# Interface substitutions in a minibinder against a DUF6848 protein

The target is a DUF6848 domain-containing protein from Desulfovibrionaceae.

Target sequence: MPEETMNRTDSRKFVKFSHTFADPWAGESADDAKDVTLTYRFAKPTKTQIQRLQDKAGKNPGQASRNLVLDVVHPEDKQALLDAMEEYPGLSTTFATAIIKGVGISADLGN

Starting minibinder sequence: SEAIDAIIFLLYIIAAAYKLGLPISPQQIRDTLEFIENWLKKNGTPEQLKEFEELMKEGGADGADKMIELFKRMQ

Backbone model:
Amino acid sequence: MPEETMNRTDSRKFVKFSHTFADPWAGESADDAKDVTLTYRFAKPTKTQIQRLQDKAGKNPGQASRNLVLDVVHPEDKQALLDAMEEYPGLSTTFATAIIKGVGISADLGN
Amino acid sequence: SEAIDAIIFLLYIIAAAYKLGLPISPQQIRDTLEFIENWLKKNGTPEQLKEFEELMKEGGADGADKMIELFKRMQ
């Protein structure tokens, strides 16, 4: 049988990012909300991905954030991230913001 | 520059929080604005920093939009 052809071997380095928040529906009472911690691995965005992000963010910042996190998430984490974004609407913007801060836009990283 | 493009993205997210109710926490907004302010302290002119800090006091969607225009002028 012919082997399935993969478009590209994924050789990117992935780094864990975590987000913790209080979810009132994770406990038995809204007054006793439980913390939820979600952790996924993300690669560093390319220059082209950052340009596309900025270009799209003016028209649809939510979709721009979603596109970025899905483009750079580890393949093994992708479905879990998709499921989580359906449950927690702010998740894509939260992780996209954290990833972009990590790109090294500070003078200390770009010096 | 890539840094300017990245900052403009962050500011679009903040503007969307005010205009569209994009679910992002007030703490994340503050942290992001402080991140951008620190970038300007190291990379911008005193006049750009002063303008940004005045826009932080103005706040809201109008403040965020003016911050975006500030950084677009830097491109």

All structures and effects on binding described here are computed predictions, not measurements.

## F9L/I13V

The starting design is the first template, and F9L/I13V in its first helix is expected to reduce affinity greatly. Binder F9 originally lies against target L53, A57, A96 and I100, and binder I13 against target P61 and T93. With both side chains smaller, the mutant cannot be placed reliably. Lost hydrophobic bulk is a likely cause, although the two effects cannot be separated.

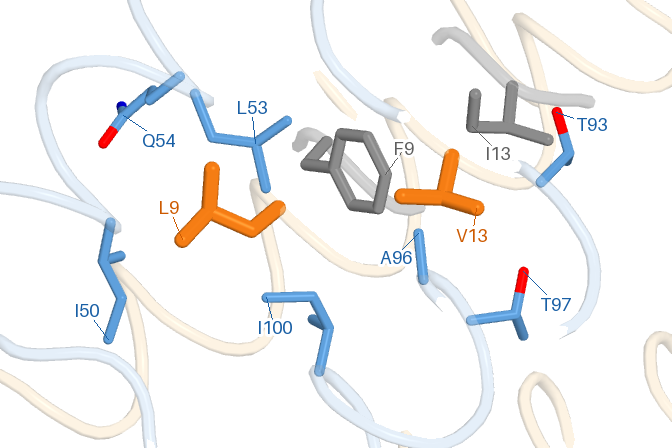
F9L/I13V near target L53, T93, A96 and I100, with old side chains gray, new ones orange and target residues blue. Dashes in these pictures mark polar contacts in a single prediction; only those that persist from model to model count as bonds in the text.

## D5S/I8Q

Predicted affinity decreases with D5S/I8Q, also in helix 1. Both original residues rest against target Q54, and both replacements hydrogen-bond to it instead. Such bonds compete with water and may not repay the packing they replace.

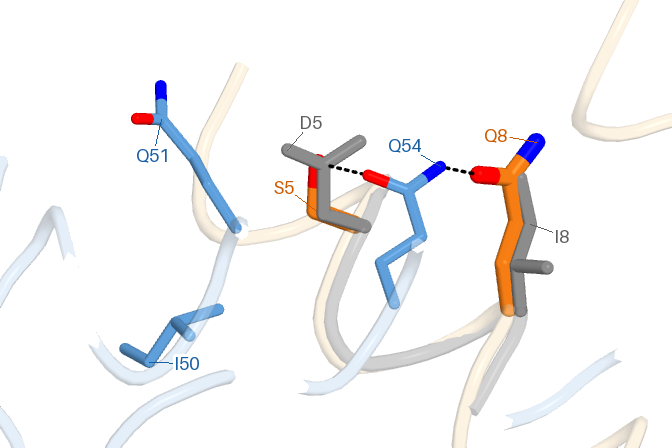
D5S/I8Q beside target I50, Q51 and Q54.

## A3W

A3W is predicted to be very harmful. In the template, this alanine near the start of helix 1 touches I105 in a target loop. The mutant has no dependable binding mode, suggesting that there is too little room for an indole ring.

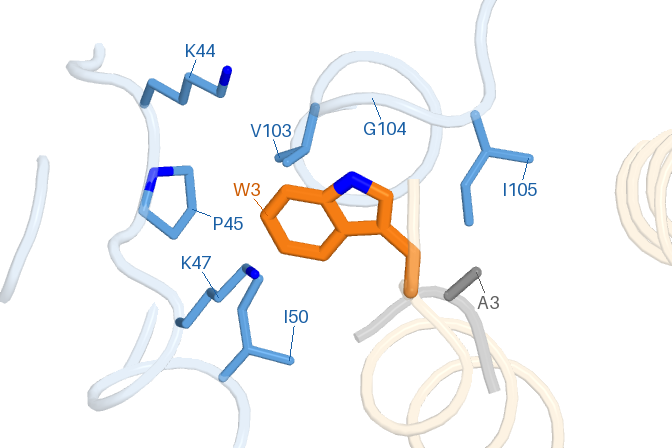
A3W with target K47, I50, V103 and I105.

## Y12N

The helix 1 substitution Y12N is expected to hurt. Binder Y12 covers target A57 and G58, whereas asparagine reaches only A57. These small residues probably leave a flat stretch of helix that a broad ring covers better than a short amide.

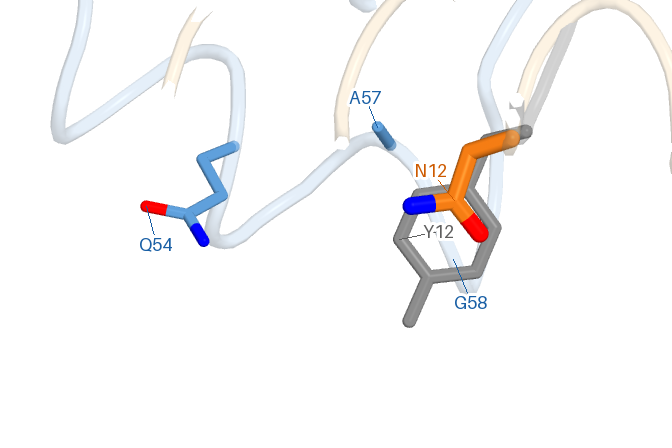
Y12N alongside target Q54, A57 and G58.

## I8R/F9Y/F35H

The I8R/F9Y/F35H mutant is inferior by the score, and it docks differently. Binder R8 sits near the like-charged target K47 instead of against Q54. Binder Y9 leaves the phenylalanine's hydrophobic site for target T46, K47, I50 and V103, hydrogen-bonding to the P45 backbone. In helix 2, F35 had met target K101 and I105, but H35 only grazes target L109. No single substitution can be blamed for the rearrangement.

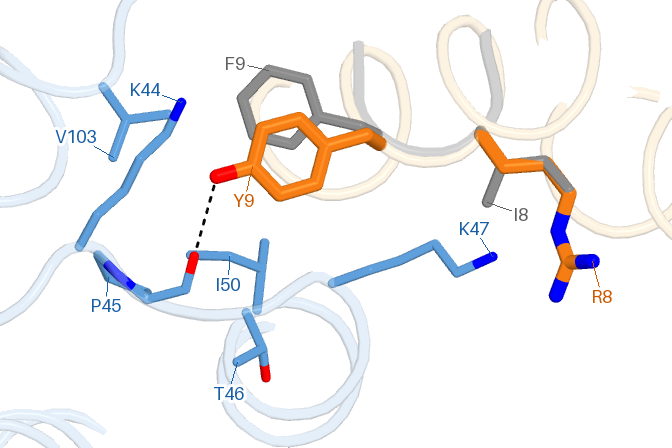
F9Y and I8R near target P45, T46, K47 and V103, with the old binder laid onto the new pose.

## D5R/D31E

D5R/D31E is predicted to be harmless, but offers no clear gain and is not retained. Binder R5 keeps the contact with target Q54 and adds Q51, while binder F35 picks up target G104. Position 31 in helix 2 only brushes target K101 with either acid. A negative charge at binder position 5 therefore seems dispensable.

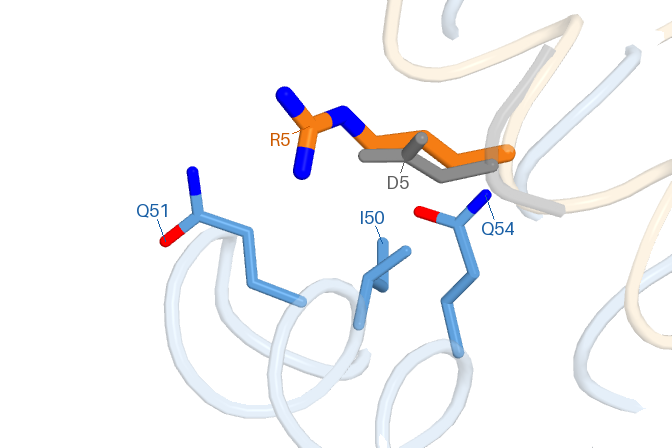
D5R facing target I50, Q51 and Q54.

## F9E

With F9E, predicted affinity decreases sharply. The ring that sat among target L53, A57, A96 and I100 is gone, and no convincing complex forms. Burying a carboxylate among nonpolar side chains is costly, and this single substitution points to binder F9 as a hydrophobic anchor.

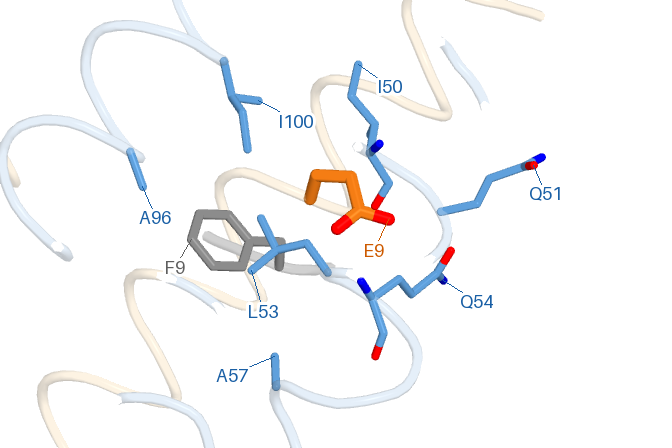
F9E with target L53, A57, A96 and I100.

## E2L

E2L, at the start of helix 1, is expected to enhance affinity. Glutamate touches target K47, while leucine touches both K47 and I50, plausibly extending the hydrophobic interface. Elsewhere, binder Q28 gains contact with target T97, and binder T32 loses its hydrogen bond and packing with target K101. This mutant becomes the template.

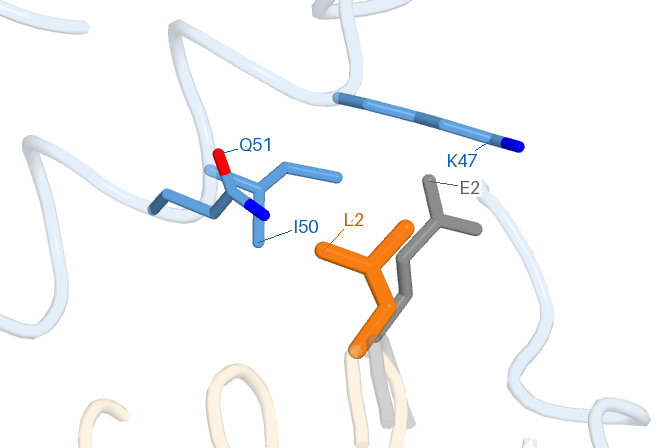
E2L next to target K47, I50 and Q51.

## L2M/D31E/F35W

Against the new template, L2M/D31E/F35W is far inferior by the score. Binder L2 had met target K47 and I50, and binder F35 target K101 and I105, but the mutant finds no reliable placement. Since D31E was tolerated alongside D5R, suspicion falls on the flexible methionine or the bulky tryptophan, though neither is tested alone.

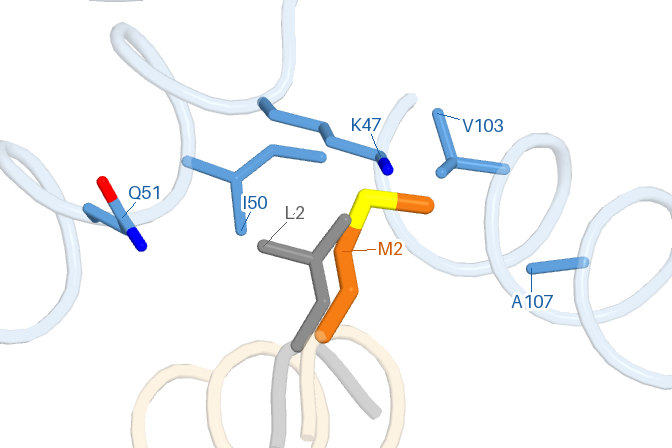
L2M with target K47, I50 and Q51.

## I13L

I13L is expected to reduce affinity. Moving the branch point of this helix 1 side chain preserves contact with target P61 but gives up T93. Binder T32 regains target K101, yet binder L10 loses it, and binder Q28 loses both its hydrogen bond to the target T94 backbone and its contact with T97. Poorer coverage of these threonines may explain the decline.

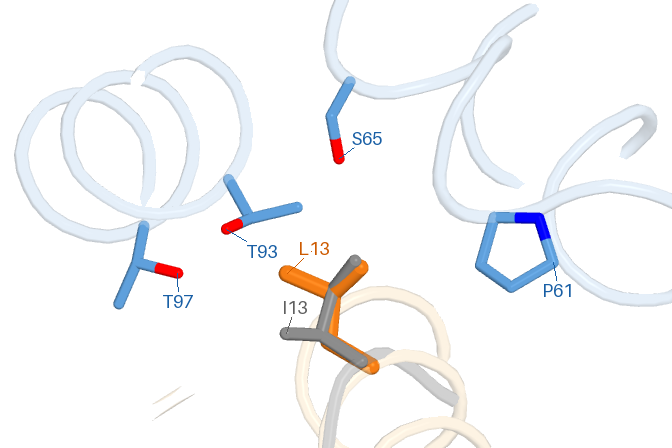
I13L near target P61, S65, T93 and T97.

## A6L

A6L in helix 1 is predicted to be harmful. Leucine presses on target I100, which alanine scarcely reaches, but binder L2, I8 and F9 lose contact with target K47, Q54 and A96, respectively. The larger side chain may act as a wedge, lifting its neighbors off the target.

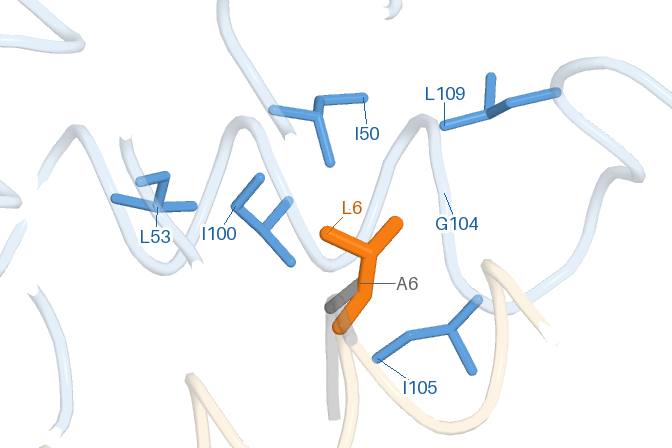
A6L among target I50, L53, I100 and I105.

## Q27E/T32F

The helix 2 pair Q27E/T32F is expected to hurt severely. Position 27 makes no lasting contact in either form. Binder F32 lies on target T97 and K101, which threonine only skims in this template, and binder F9 and I13 also gain T97. However, binder L10 and L22 lose target K101 and T93, respectively, and binder Q28 loses its hydrogen bond to the target T94 backbone. The ring may disturb the fit, but the contacts do not fully explain so large an effect.

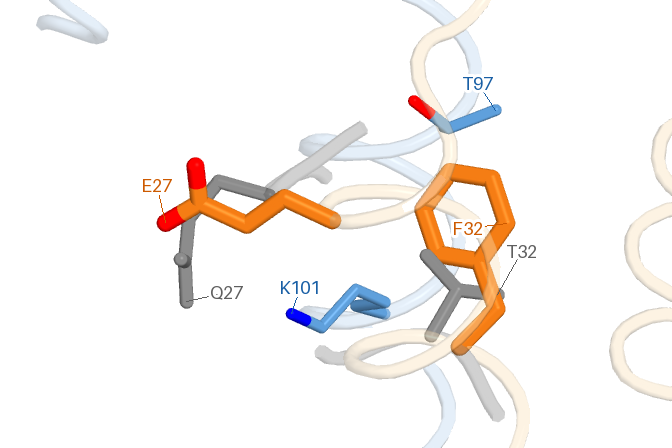
Q27E/T32F with target T97 and K101.

## I13L/I24M/Q28L

Predicted affinity increases with I13L/I24M/Q28L, and all three substitutions join the template. Binder L13 again touches only target P61, but M24 in the binder's loop now settles on target T93, which I24 hardly reached. In helix 2, L28 gives up glutamine's hydrogen bond and packing with target T94 but keeps T97. Binder T32 recovers its hydrogen bond and packing with target K101, while binder L10 and L22 lose target K101 and T93, respectively.

Because I13L alone is unfavorable, the gain presumably depends on one or both partners. Methionine may cover the surface that leucine vacates.

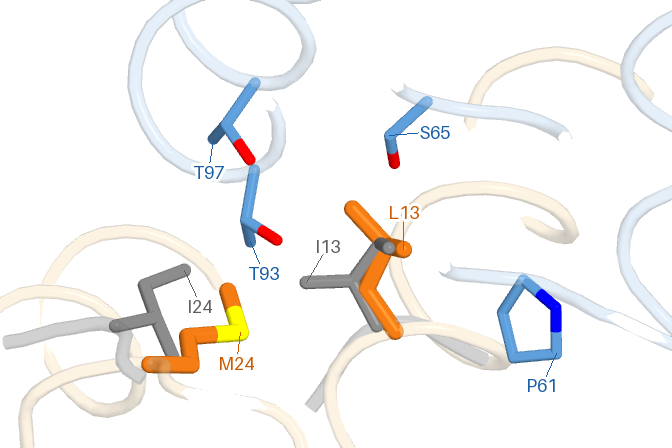
I13L and I24M near target P61, T93 and T97.

## Y12R/T32D/W39F

Y12R/T32D/W39F is inferior to this template by the score. Binder R12 still spans target A57 and G58, and D32 forms a salt bridge with target K101 in place of threonine's hydrogen bond and packing. Farther along helix 2, F39 lacks the indole NH that bonded to the target I105 backbone and makes no lasting contact. Binder L2 also loses target K47. Removing the tryptophan is a plausible cause, but is not isolated here.

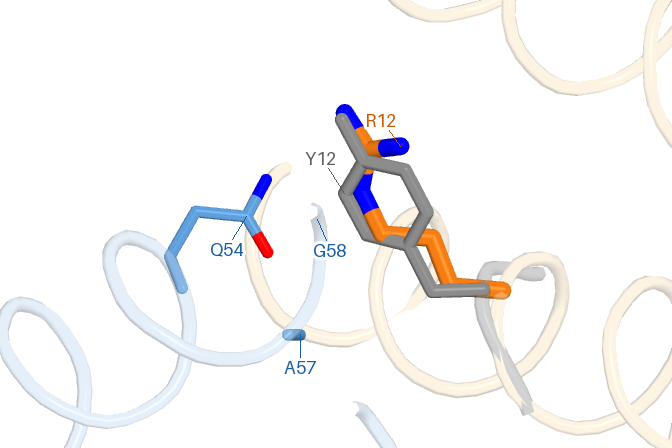
Y12R beside target Q54, A57 and G58.

## D5I/L20D

D5I/L20D in helix 1 is expected to enhance affinity greatly, and both substitutions are carried forward. Where aspartate met only target Q54, isoleucine also reaches the nonpolar I50. Binder A6 gains target I105 and binder F9 gains target A64, although binder I8 and A16 lose target Q54 and P61, respectively. Position 20 has no persistent target contact before or after, making D5I the likelier contributor without excluding a role for L20D.

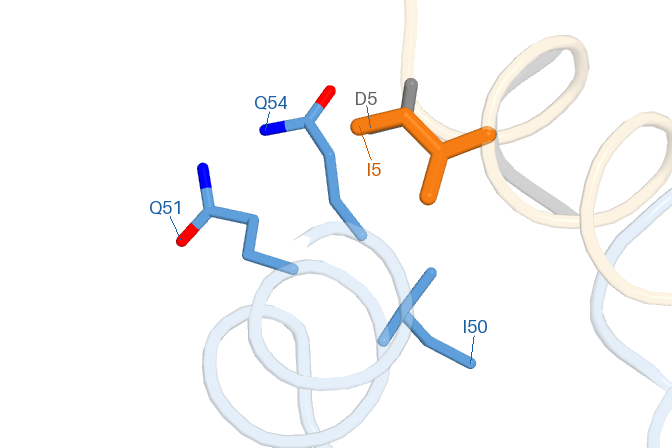
D5I facing target I50, Q51 and Q54.

## L2I

L2I leaves predicted affinity essentially unchanged, so the template keeps leucine. Isoleucine retains target K47, I50 and Q51 and loses only L109, suggesting that either branched hydrophobic side chain suits this end of helix 1.

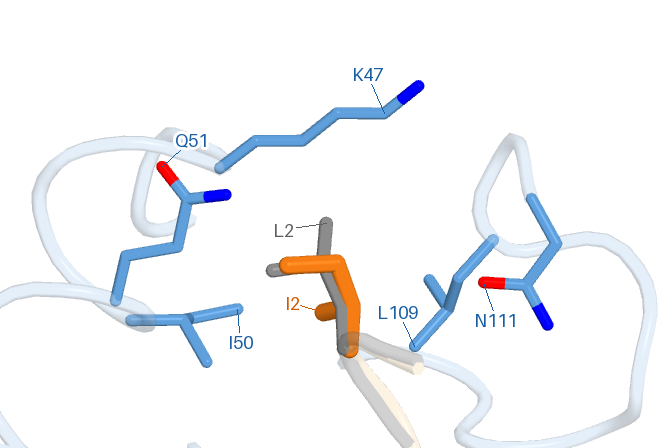
L2I with target K47, I50, Q51 and L109.

## E2L/D5I/I13L/L20D/I24M/Q28L

The best design in the series combines these substitutions. It is far superior to the starting design by the score, and its interface is predicted with confidence.

Final sequence: SLAIIAIIFLLYLIAAAYKDGLPMSPQLIRDTLEFIENWLKKNGTPEQLKEFEELMKEGGADGADKMIELFKRMQ

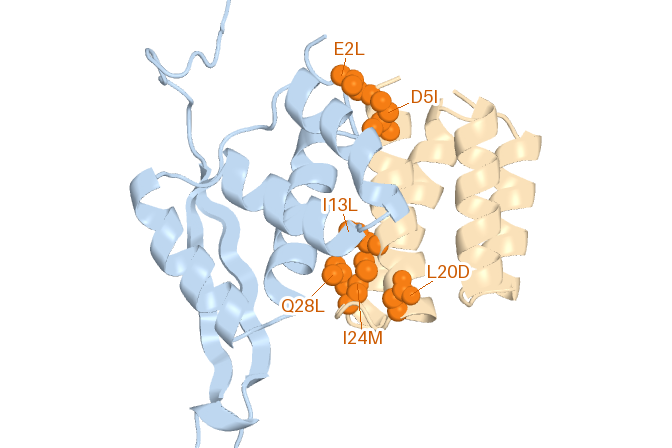
The whole final complex, with the target pale blue, the binder pale orange and side chains that differ from the start as orange spheres.

## What the predictions favor

The predictions favor a largely hydrophobic face on binder helix 1, centered on F9, which contacts target L53, A57, A64, S65, A96 and I100. Every mutant that replaces it fares worse. Leucine or isoleucine at binder position 2 and, probably, isoleucine at 5 suit the surface around target I50. Tyrosine at 12 covers target A57, G58 and P61, while alanine is preferred to the larger residues tried at 3 and 6.

Near target T93, T94 and T97, binder M24 and L28 are favored together with L13, which is unfavorable alone. Binder T32, F35 and W39 engage target K101 and I105 through packing and hydrogen bonds and appear worth keeping, although they were changed only in combinations.

The predictions argue against charge at binder position 9, a short polar residue at 12, and added bulk at 3, 6 and possibly 32 and 35. They also caution against trading packing for hydrogen bonds to target Q54, or judging a new contact without checking what its neighbors lose.